Researcher: The target is a Cro/CI family transcriptional regulator from Lactobacillaceae.

Target sequence: MSKNRLKEMRKKQSKTLKEISEKTGISDVNLSRYENNKIEPKKSTWEKLAKFYGVRPAYLIGWED

Starting binder: SLSPEEALEIFLVEIFSDYIFNELELKLEKLKEMKKAGKSEKAKQALIDEILKNAKAIAIEVVRGEGRPESVIEKVFQKAKRMLEAEIKKILA

Here is the predicted structure of the unmutated complex.
């Protein structure tokens, strides 16, 4: 299972999961599960997070460097 | 074999303890920077106490916020505490 960049991106911004949740509307418990590879986000969730972090979805998912 | 109820409890404890650890990782990083900077033992202990107090508060909040049984709170907190204490020990080693 490929490691995604969700935790890395969040830590670079020095934000808690709750803070990301407040800004994106995505459940903070689910954000934790996404970054720990427990569940797979939907395409729309990847796009929302990519827009929030200012990167391409493929970078965030871990498909590109 | 595990009943569905037991399997769910184990899953919830894992998910919520991971959530607590993730929420407190920035404070663990601060502790690591304080050790590296040679901060006093009193200052480092104050941050450790804060981390563990926050872990309990977050366990209560997340279990209740997700509508899960109160009986799960203590198990979630104890697992999160063990994970945090292990990381603190590594930082201070």
């Amino acid at each position: 299972m490929s490691k995604n960049r969700l935790k890395e991106m969040r830590k670079k911004q020095s934000k808690t999961l709750k803070e990301i949740s407040e800004k994106t509307g995505i459940s903070d418990v689910n954000l934790s599960r996404y970054e720990n590879n427990k569940i797979e986000p939907k395409k729309s969730t990847w796009e929302k997070l990519a827009k929030f972090y200012g990167v391409r979805p493929a970078y965030l998912i871990g498909w590109e460097d | 074999s595990l009943s569905p109820e037991e399997a769910l409890e184990i899953f919830l404890v894992e998910i919520f303890s991971d959530y607590i650890f993730n929420e407190l990782e920035l404070k663990l990083e601060k502790l690591k920077e304080m050790k590296k900077a040679g901060k006093s033992e009193k200052a480092k202990q104050a941050l450790i106490d804060e981390i563990l107090k926050n872990a309990k508060a977050i366990a209560i909040e997340v279990v209740r916020g997700e509508g899960r049984p109160e009986s799960v709170i203590e198990k979630v907190f104890q697992k999160a505490k063990r994970m945090l204490e292990a990381e603190i020990k590594k930082i201070l080693a």

Modeller: All structures and binding effects here are model predictions, and experiments might show something different.

Researcher: What does Phe11→Tyr/Asn22→Arg do to the starting binder?

Modeller: The pair is predicted to be harmful. Binder Phe11 only grazes target Arg33, while binder Asn22 hydrogen-bonds to target Lys7, Ser32 and Glu35. The variant has no reliable bound position. Arginine may be too long for that polar site, but the two substitutions cannot be separated. The starting binder remains our template, the design each round builds on.

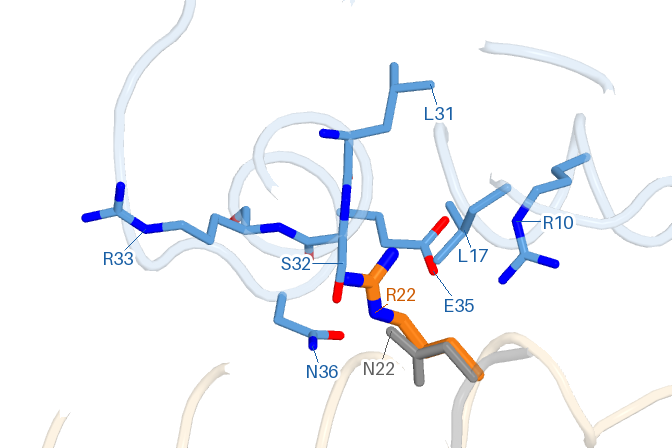
Asn22→Arg is overlaid on the template's pose, with the old side chain gray, the new one orange and target residues, including Ser32, Glu35 and Asn36, blue. Here and below, any dashes link polar atoms that lie close in one sampled model; some don't hold up in repeat predictions, and the text doesn't count them.

Researcher: What about Glu14→Asp?

Modeller: Predicted affinity is essentially unchanged. Binder Glu14 forms a salt bridge with target Lys38, which the shorter aspartate hardly reaches, so that bridge seems to contribute little here. The template keeps Glu14.

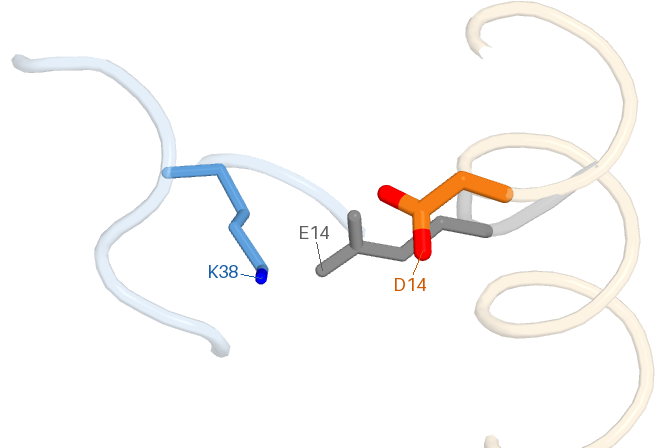
Glu14→Asp is shown beside target Lys38.

Researcher: And Leu26→Gln/Val62→Met?

Modeller: The predicted effect is negative. Binder Leu26 rests against target Ser14 and Lys15, while binder Val62, on the second helix, just brushes target Val29. The variant's placement is uncertain. Making the leucine site polar may cost packing, though methionine could also be responsible. Neither substitution is kept.

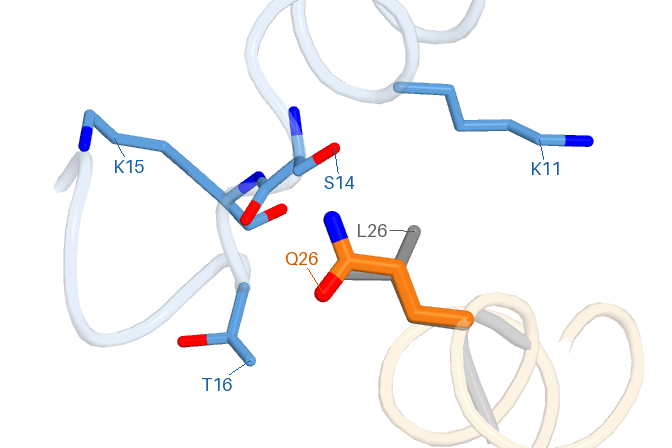
Leu26→Gln is overlaid on the template's pose near target Lys11, Ser14, Lys15 and Thr16.

Researcher: How does Asn22→Asp/Glu23→Lys fare?

Modeller: Predicted affinity falls, and the template stands. Binder Glu23 lies against target Thr16 and Leu17 and hydrogen-bonds to the backbone of target Leu17 and Lys18. Lysine cannot accept such bonds, and aspartate at binder position 22 would bring negative charge near target Glu35. Either could hurt, but there is no dependable pose to check.

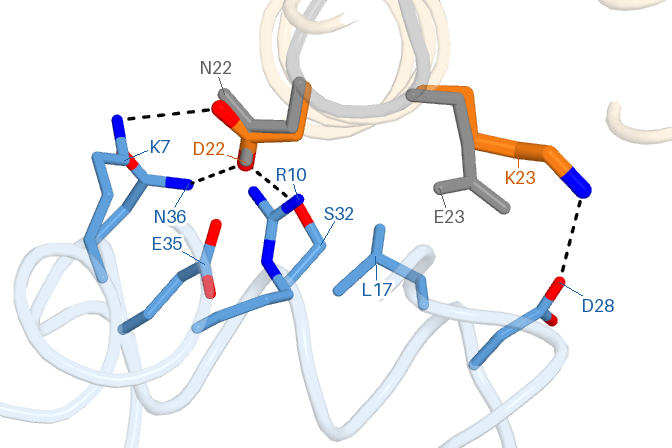
Asn22→Asp/Glu23→Lys appears with target residues including Lys7, Leu17, Asp28 and Glu35.

Researcher: What happens with Phe16→Tyr/Glu25→Asp?

Modeller: The modelled interface improves, and both substitutions enter the template. Binder Phe16 scarcely meets target Val29, whereas tyrosine packs against it. Binder Glu25 lies against target Lys7 and forms a salt bridge with it; aspartate instead pairs with target Arg10 and contacts target Lys11, despite sitting near the like-charged target Glu35. Binder Glu29 also gains packing against that Lys11. The benefit could come from either substitution or both.

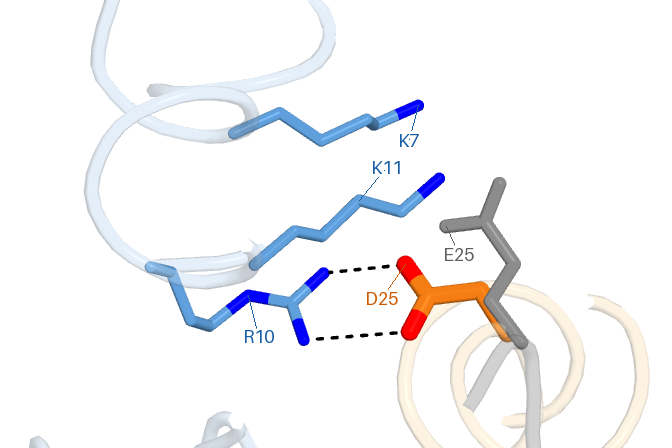
Glu25→Asp is shown with target Lys7, Arg10 and Lys11.

Researcher: On that template, what does Tyr16→Met do?

Modeller: It is predicted to be very harmful, so tyrosine stays. The ring that lay against target Val29 is gone, and the binder has no well-defined placement. A flexible methionine probably cannot replace the broad, rigid surface of an aromatic side chain.

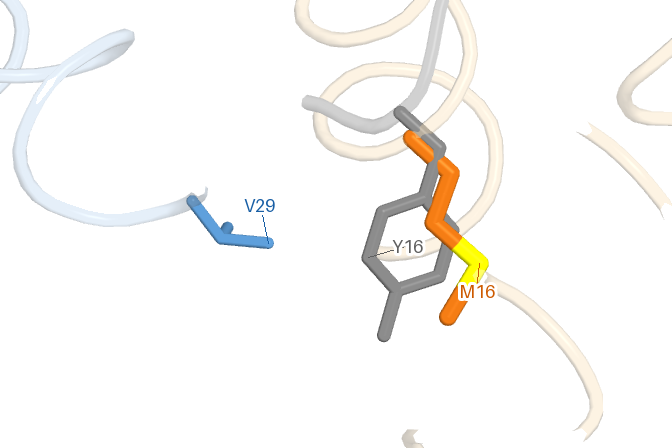
Tyr16→Met is drawn next to target Val29.

Researcher: How about Glu23→Leu?

Modeller: Predicted affinity falls sharply, and the template keeps Glu23. No convincing complex emerges. Leucine could in principle pack against target Thr16 and Leu17, but its side chain cannot hydrogen-bond to the backbone of target Leu17 and Lys18. Those bonds apparently outweigh any repulsion between the glutamate and nearby target Asp28.

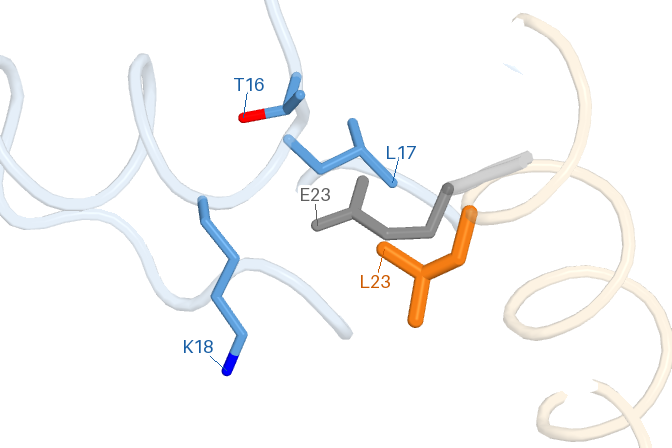
Glu23→Leu is shown beside target Thr16, Leu17 and Lys18.

Researcher: What comes of Tyr19→Trp/Leu26→Tyr?

Modeller: The modelled interface deteriorates badly, and neither is retained. Binder Tyr19 nestles among target Leu17, Asp28, Val29 and Ser32, hydrogen-bonding to that aspartate. In this template, binder Leu26 contacts target Lys11, Ser14 and Lys15. Both replacements are larger, and tryptophan lacks the hydroxyl, so crowding or a lost bond is plausible, although the variant cannot be placed with confidence.

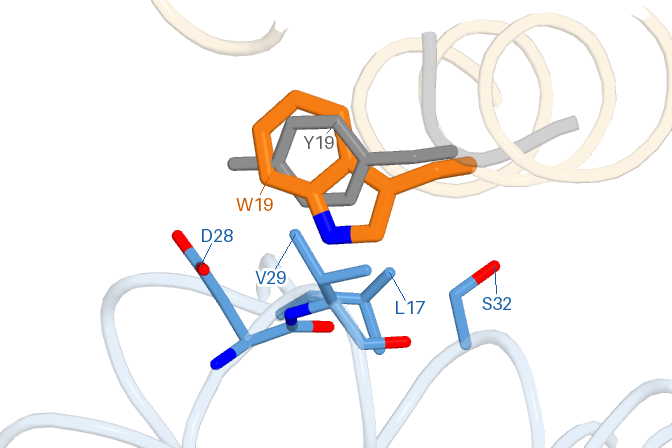
Tyr19→Trp appears among target Leu17, Asp28, Val29 and Ser32.

Researcher: What does the round with Asn22→Ser/Glu29→Asp show?

Modeller: The predicted effect is positive, and both are carried forward. Going into this round, binder Asn22 hydrogen-bonds to target Ser32, Glu35 and Asn36. Serine keeps the latter two bonds and packs against target Leu17. Binder Asp29 preserves the salt bridge to target Lys11, without glutamate's packing. Elsewhere, binder Asp18 gains a salt bridge to target Lys38. Shorter side chains may let the first helix seat better, but neither earns the credit alone.

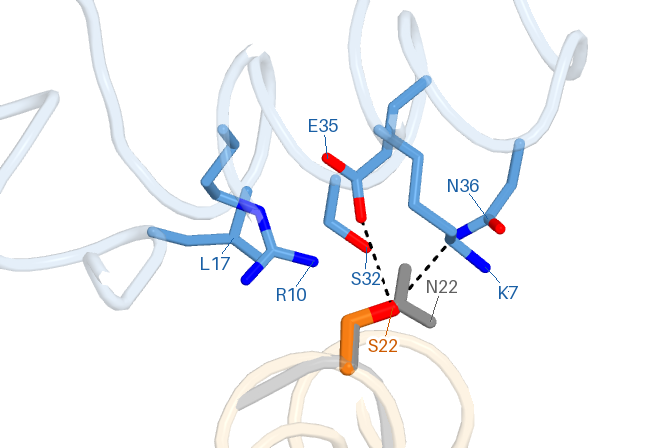
Asn22→Ser is drawn with target residues including Leu17, Ser32, Glu35 and Asn36.

Researcher: And Leu26→Thr?

Modeller: The predicted effect is strongly negative, so leucine remains. Where leucine spans target Lys11, Ser14 and Lys15, threonine makes only glancing contact with that Lys15. Lysines offer hydrocarbon stems as well as charged tips, and a short, polar side chain probably cannot cover them.

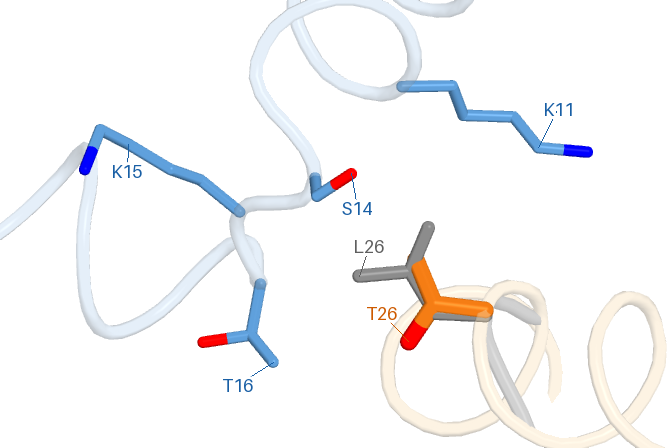
Leu26→Thr is shown with target Lys11, Ser14, Lys15 and Thr16.

Researcher: How does Ser22→Arg/Asp25→Glu compare?

Modeller: Predicted affinity falls steeply, leaving the template unchanged. Binder Ser22 fits beside target Leu17, Glu35 and Asn36, and binder Asp25 pairs with target Arg10. With both lengthened, no trustworthy pose is found. Arginine may again be too bulky, though here too it comes with another substitution.

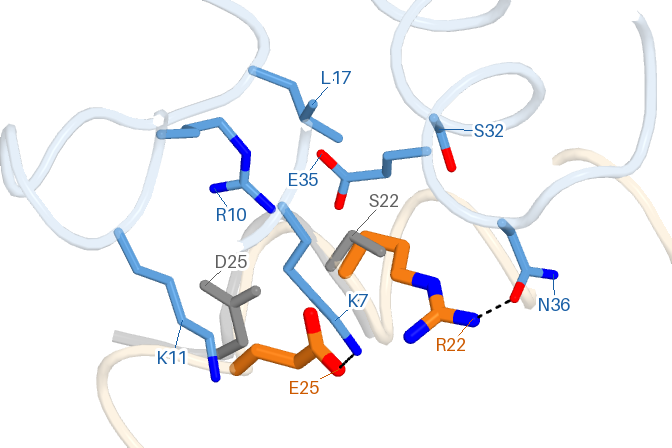
Ser22→Arg/Asp25→Glu appears with target residues including Arg10, Lys11, Glu35 and Asn36.

Researcher: What about Glu14→Asp/Asp29→Glu?

Modeller: Together they are predicted to be very harmful, and both are dropped. The local contacts do not explain it: binder Asp14 keeps the salt bridge to target Lys38, and binder Glu29 keeps the one to target Lys11 while adding packing. Farther away, binder Tyr16 and Glu66 both lose their packing against target Val29, which may reflect a shift of the whole binder.

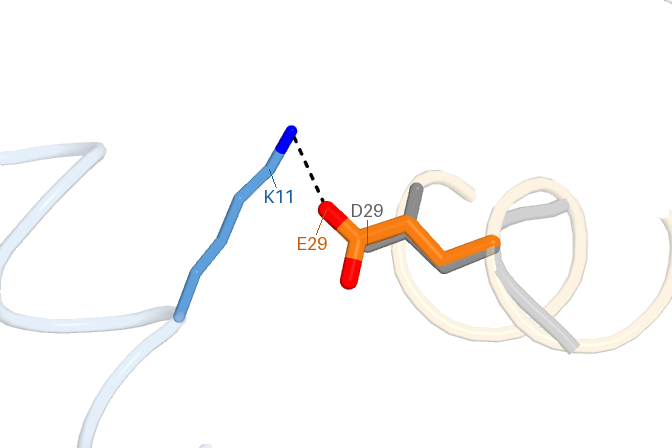
Asp29→Glu is drawn beside target Lys11.

Researcher: What does Asp29→Asn do by itself?

Modeller: The modelled interface deteriorates markedly, so aspartate stays. The salt bridge to target Lys11 gives way to a faint contact. Asparagine is about the same size but neutral, which points to charge as what matters here.

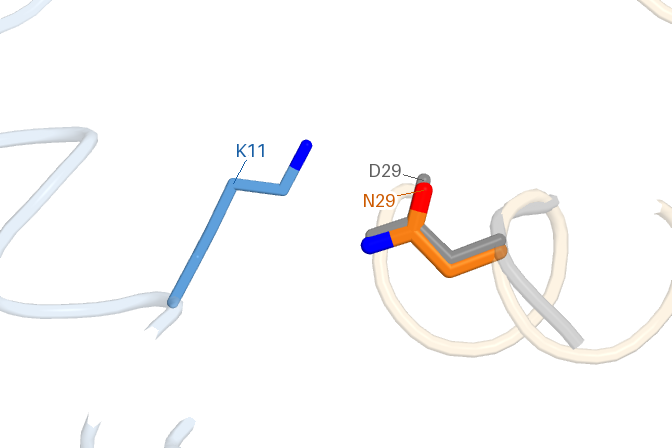
Asp29→Asn is shown with target Lys11.

Researcher: How does Ser22→Asp/Glu23→Lys turn out?

Modeller: There is a large fall in predicted affinity, and the template stands. Salt bridges do form, from binder Asp22, Lys23 and Glu66 to target Lys7, Asp28 and Arg33, respectively. However, the bonds to the backbone of target Leu17 and Lys18 disappear, and binder Asp22 sits near the like-charged target Glu35. Binder Tyr16 and Leu26 also lose packing against target Val29 and Lys11, respectively, and binder Glu61 loses a bridge to target Lys18. The new charge pairs seem unable to repay those losses.

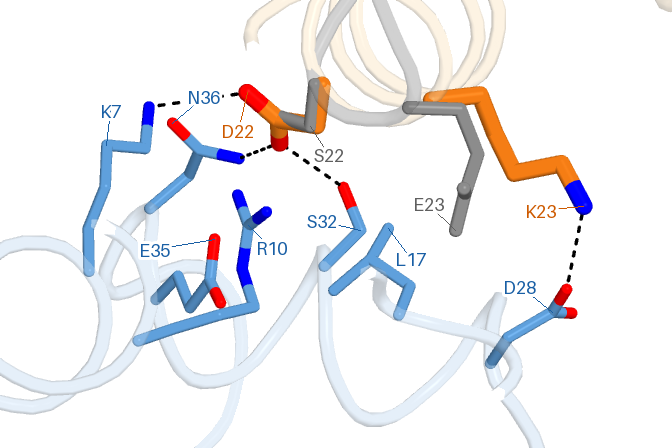
Ser22→Asp/Glu23→Lys is drawn with target residues including Lys7, Leu17, Asp28 and Glu35.

Researcher: And Asp18→Thr/Glu23→Asp?

Modeller: This pair is predicted to be harmful and is not kept. Binder position 18 trades its salt bridge with target Lys38 for packing against target Asn36. Binder Asp23 retains the backbone hydrogen bonds and no longer lies near target Asp28, but loses packing against target Thr16. The cost could lie in the missing bridge, the shorter reach or both.

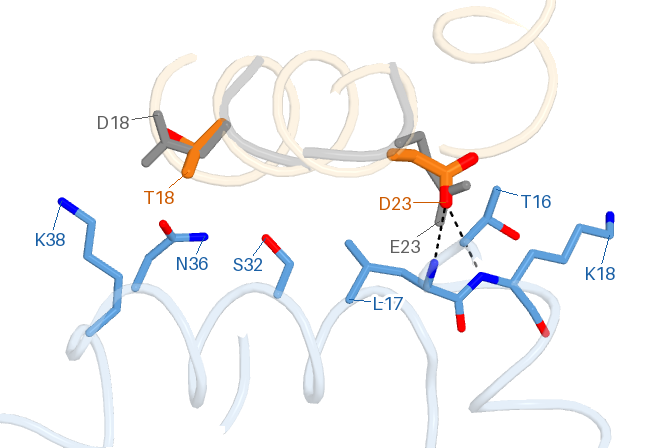
Asp18→Thr/Glu23→Asp appears with target residues including Thr16, Leu17, Lys18, Asn36 and Lys38.

Researcher: What happens with Gly65→Arg?

Modeller: Predicted affinity rises, and arginine joins the template. Binder Gly65, on the second helix, has no consistent target contact, whereas arginine reaches target Asp28 and forms a salt bridge. Binder Glu66 loses its packing against target Val29, apparently a smaller cost. A positive partner may particularly suit this aspartate because the binder's acidic Glu23 is also near it.

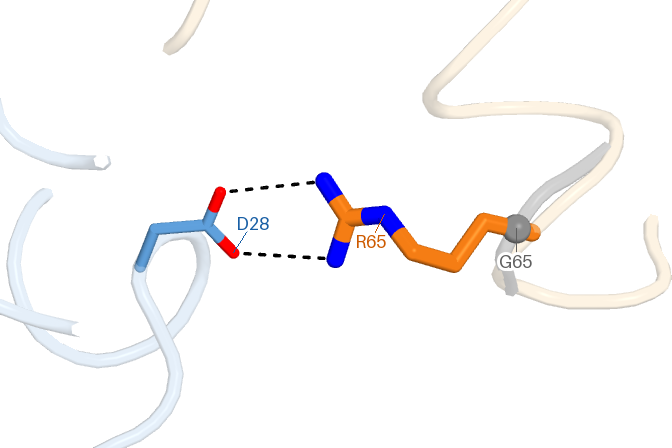
Gly65→Arg is shown beside target Asp28.

Researcher: How does Phe11→Tyr/Leu26→Tyr fare?

Modeller: The modelled interface deteriorates, so neither is adopted. Binder Tyr11 turns a marginal contact with target Arg33 into a hydrogen bond. Binder Tyr26, however, lies against target Thr16, giving up leucine's contacts with target Lys11, Ser14 and Lys15. Elsewhere, binder Ser22 gains a backbone hydrogen bond with target Arg10, and binder Arg65 comes near the like-charged target Lys18. Losing the leucine's packing is a plausible cause, though this round does not isolate it.

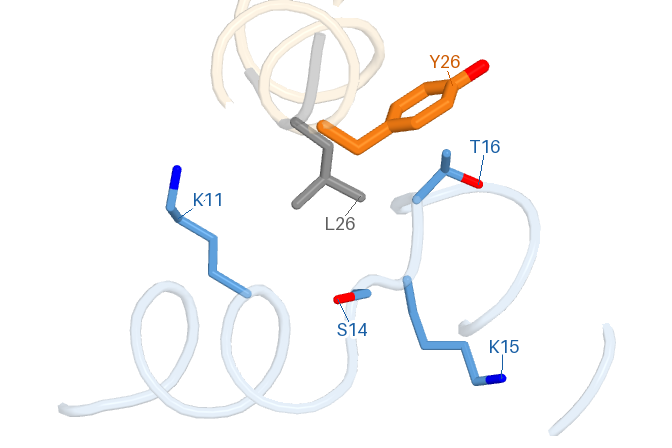
Leu26→Tyr is drawn with target Lys11, Ser14, Lys15 and Thr16.

Researcher: Which design comes out best overall?

Modeller: The one carrying Phe16→Tyr/Asn22→Ser/Glu25→Asp/Glu29→Asp/Gly65→Arg. It is predicted to be far better than the starting binder, and its interface is modelled with confidence.

Its sequence is: SLSPEEALEIFLVEIYSDYIFSELDLKLDKLKEMKKAGKSEKAKQALIDEILKNAKAIAIEVVRREGRPESVIEKVFQKAKRMLEAEIKKILA

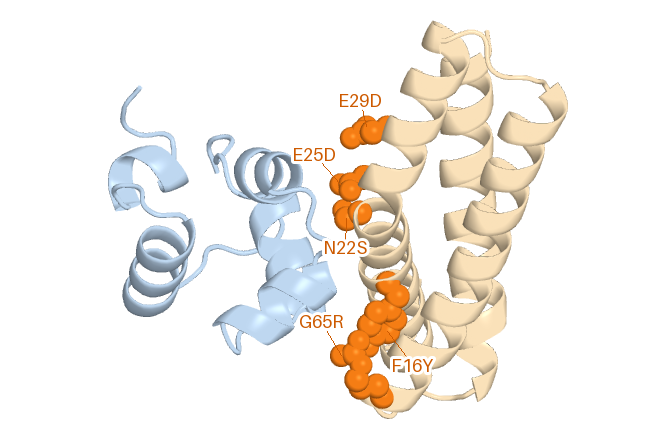
The whole complex shows the target in pale blue and the binder in pale orange, with side chains that differ from the start as orange spheres.

Researcher: So what does this target want from a binder?

Modeller: The predictions favor a first helix that combines close packing with well-placed acids. For packing, they favor binder Ile15 against target Arg33, aromatic binder Tyr16 against target Val29, and binder Leu26 across target Lys11, Ser14 and Lys15. Binder Tyr19 sits in the middle and hydrogen-bonds to target Asp28. Of these, only binder positions 16 and 26 are probed by single substitutions.

Among polar contacts, they favor a small serine at binder position 22, bonding to target Asn36, and glutamate at binder position 23, bonding to the backbone of target Leu17 and Lys18. Binder Asp25 and Asp29 pair with target Arg10 and Lys11, respectively, while binder Glu14 and Asp18 share target Lys38. From the second helix, binder Arg65 supplies a positive partner for target Asp28.

On the binder, the predictions argue against methionine at 16, leucine at 23, threonine at 26 and neutral asparagine at 29. Less certainly, since they appear only in pairs, they also disfavor tryptophan at 19, arginine or aspartate at 22, lysine at 23, and glutamine or tyrosine at 26. They favor an added salt bridge when the first helix's packing and its hydrogen bonds to the target backbone stay intact.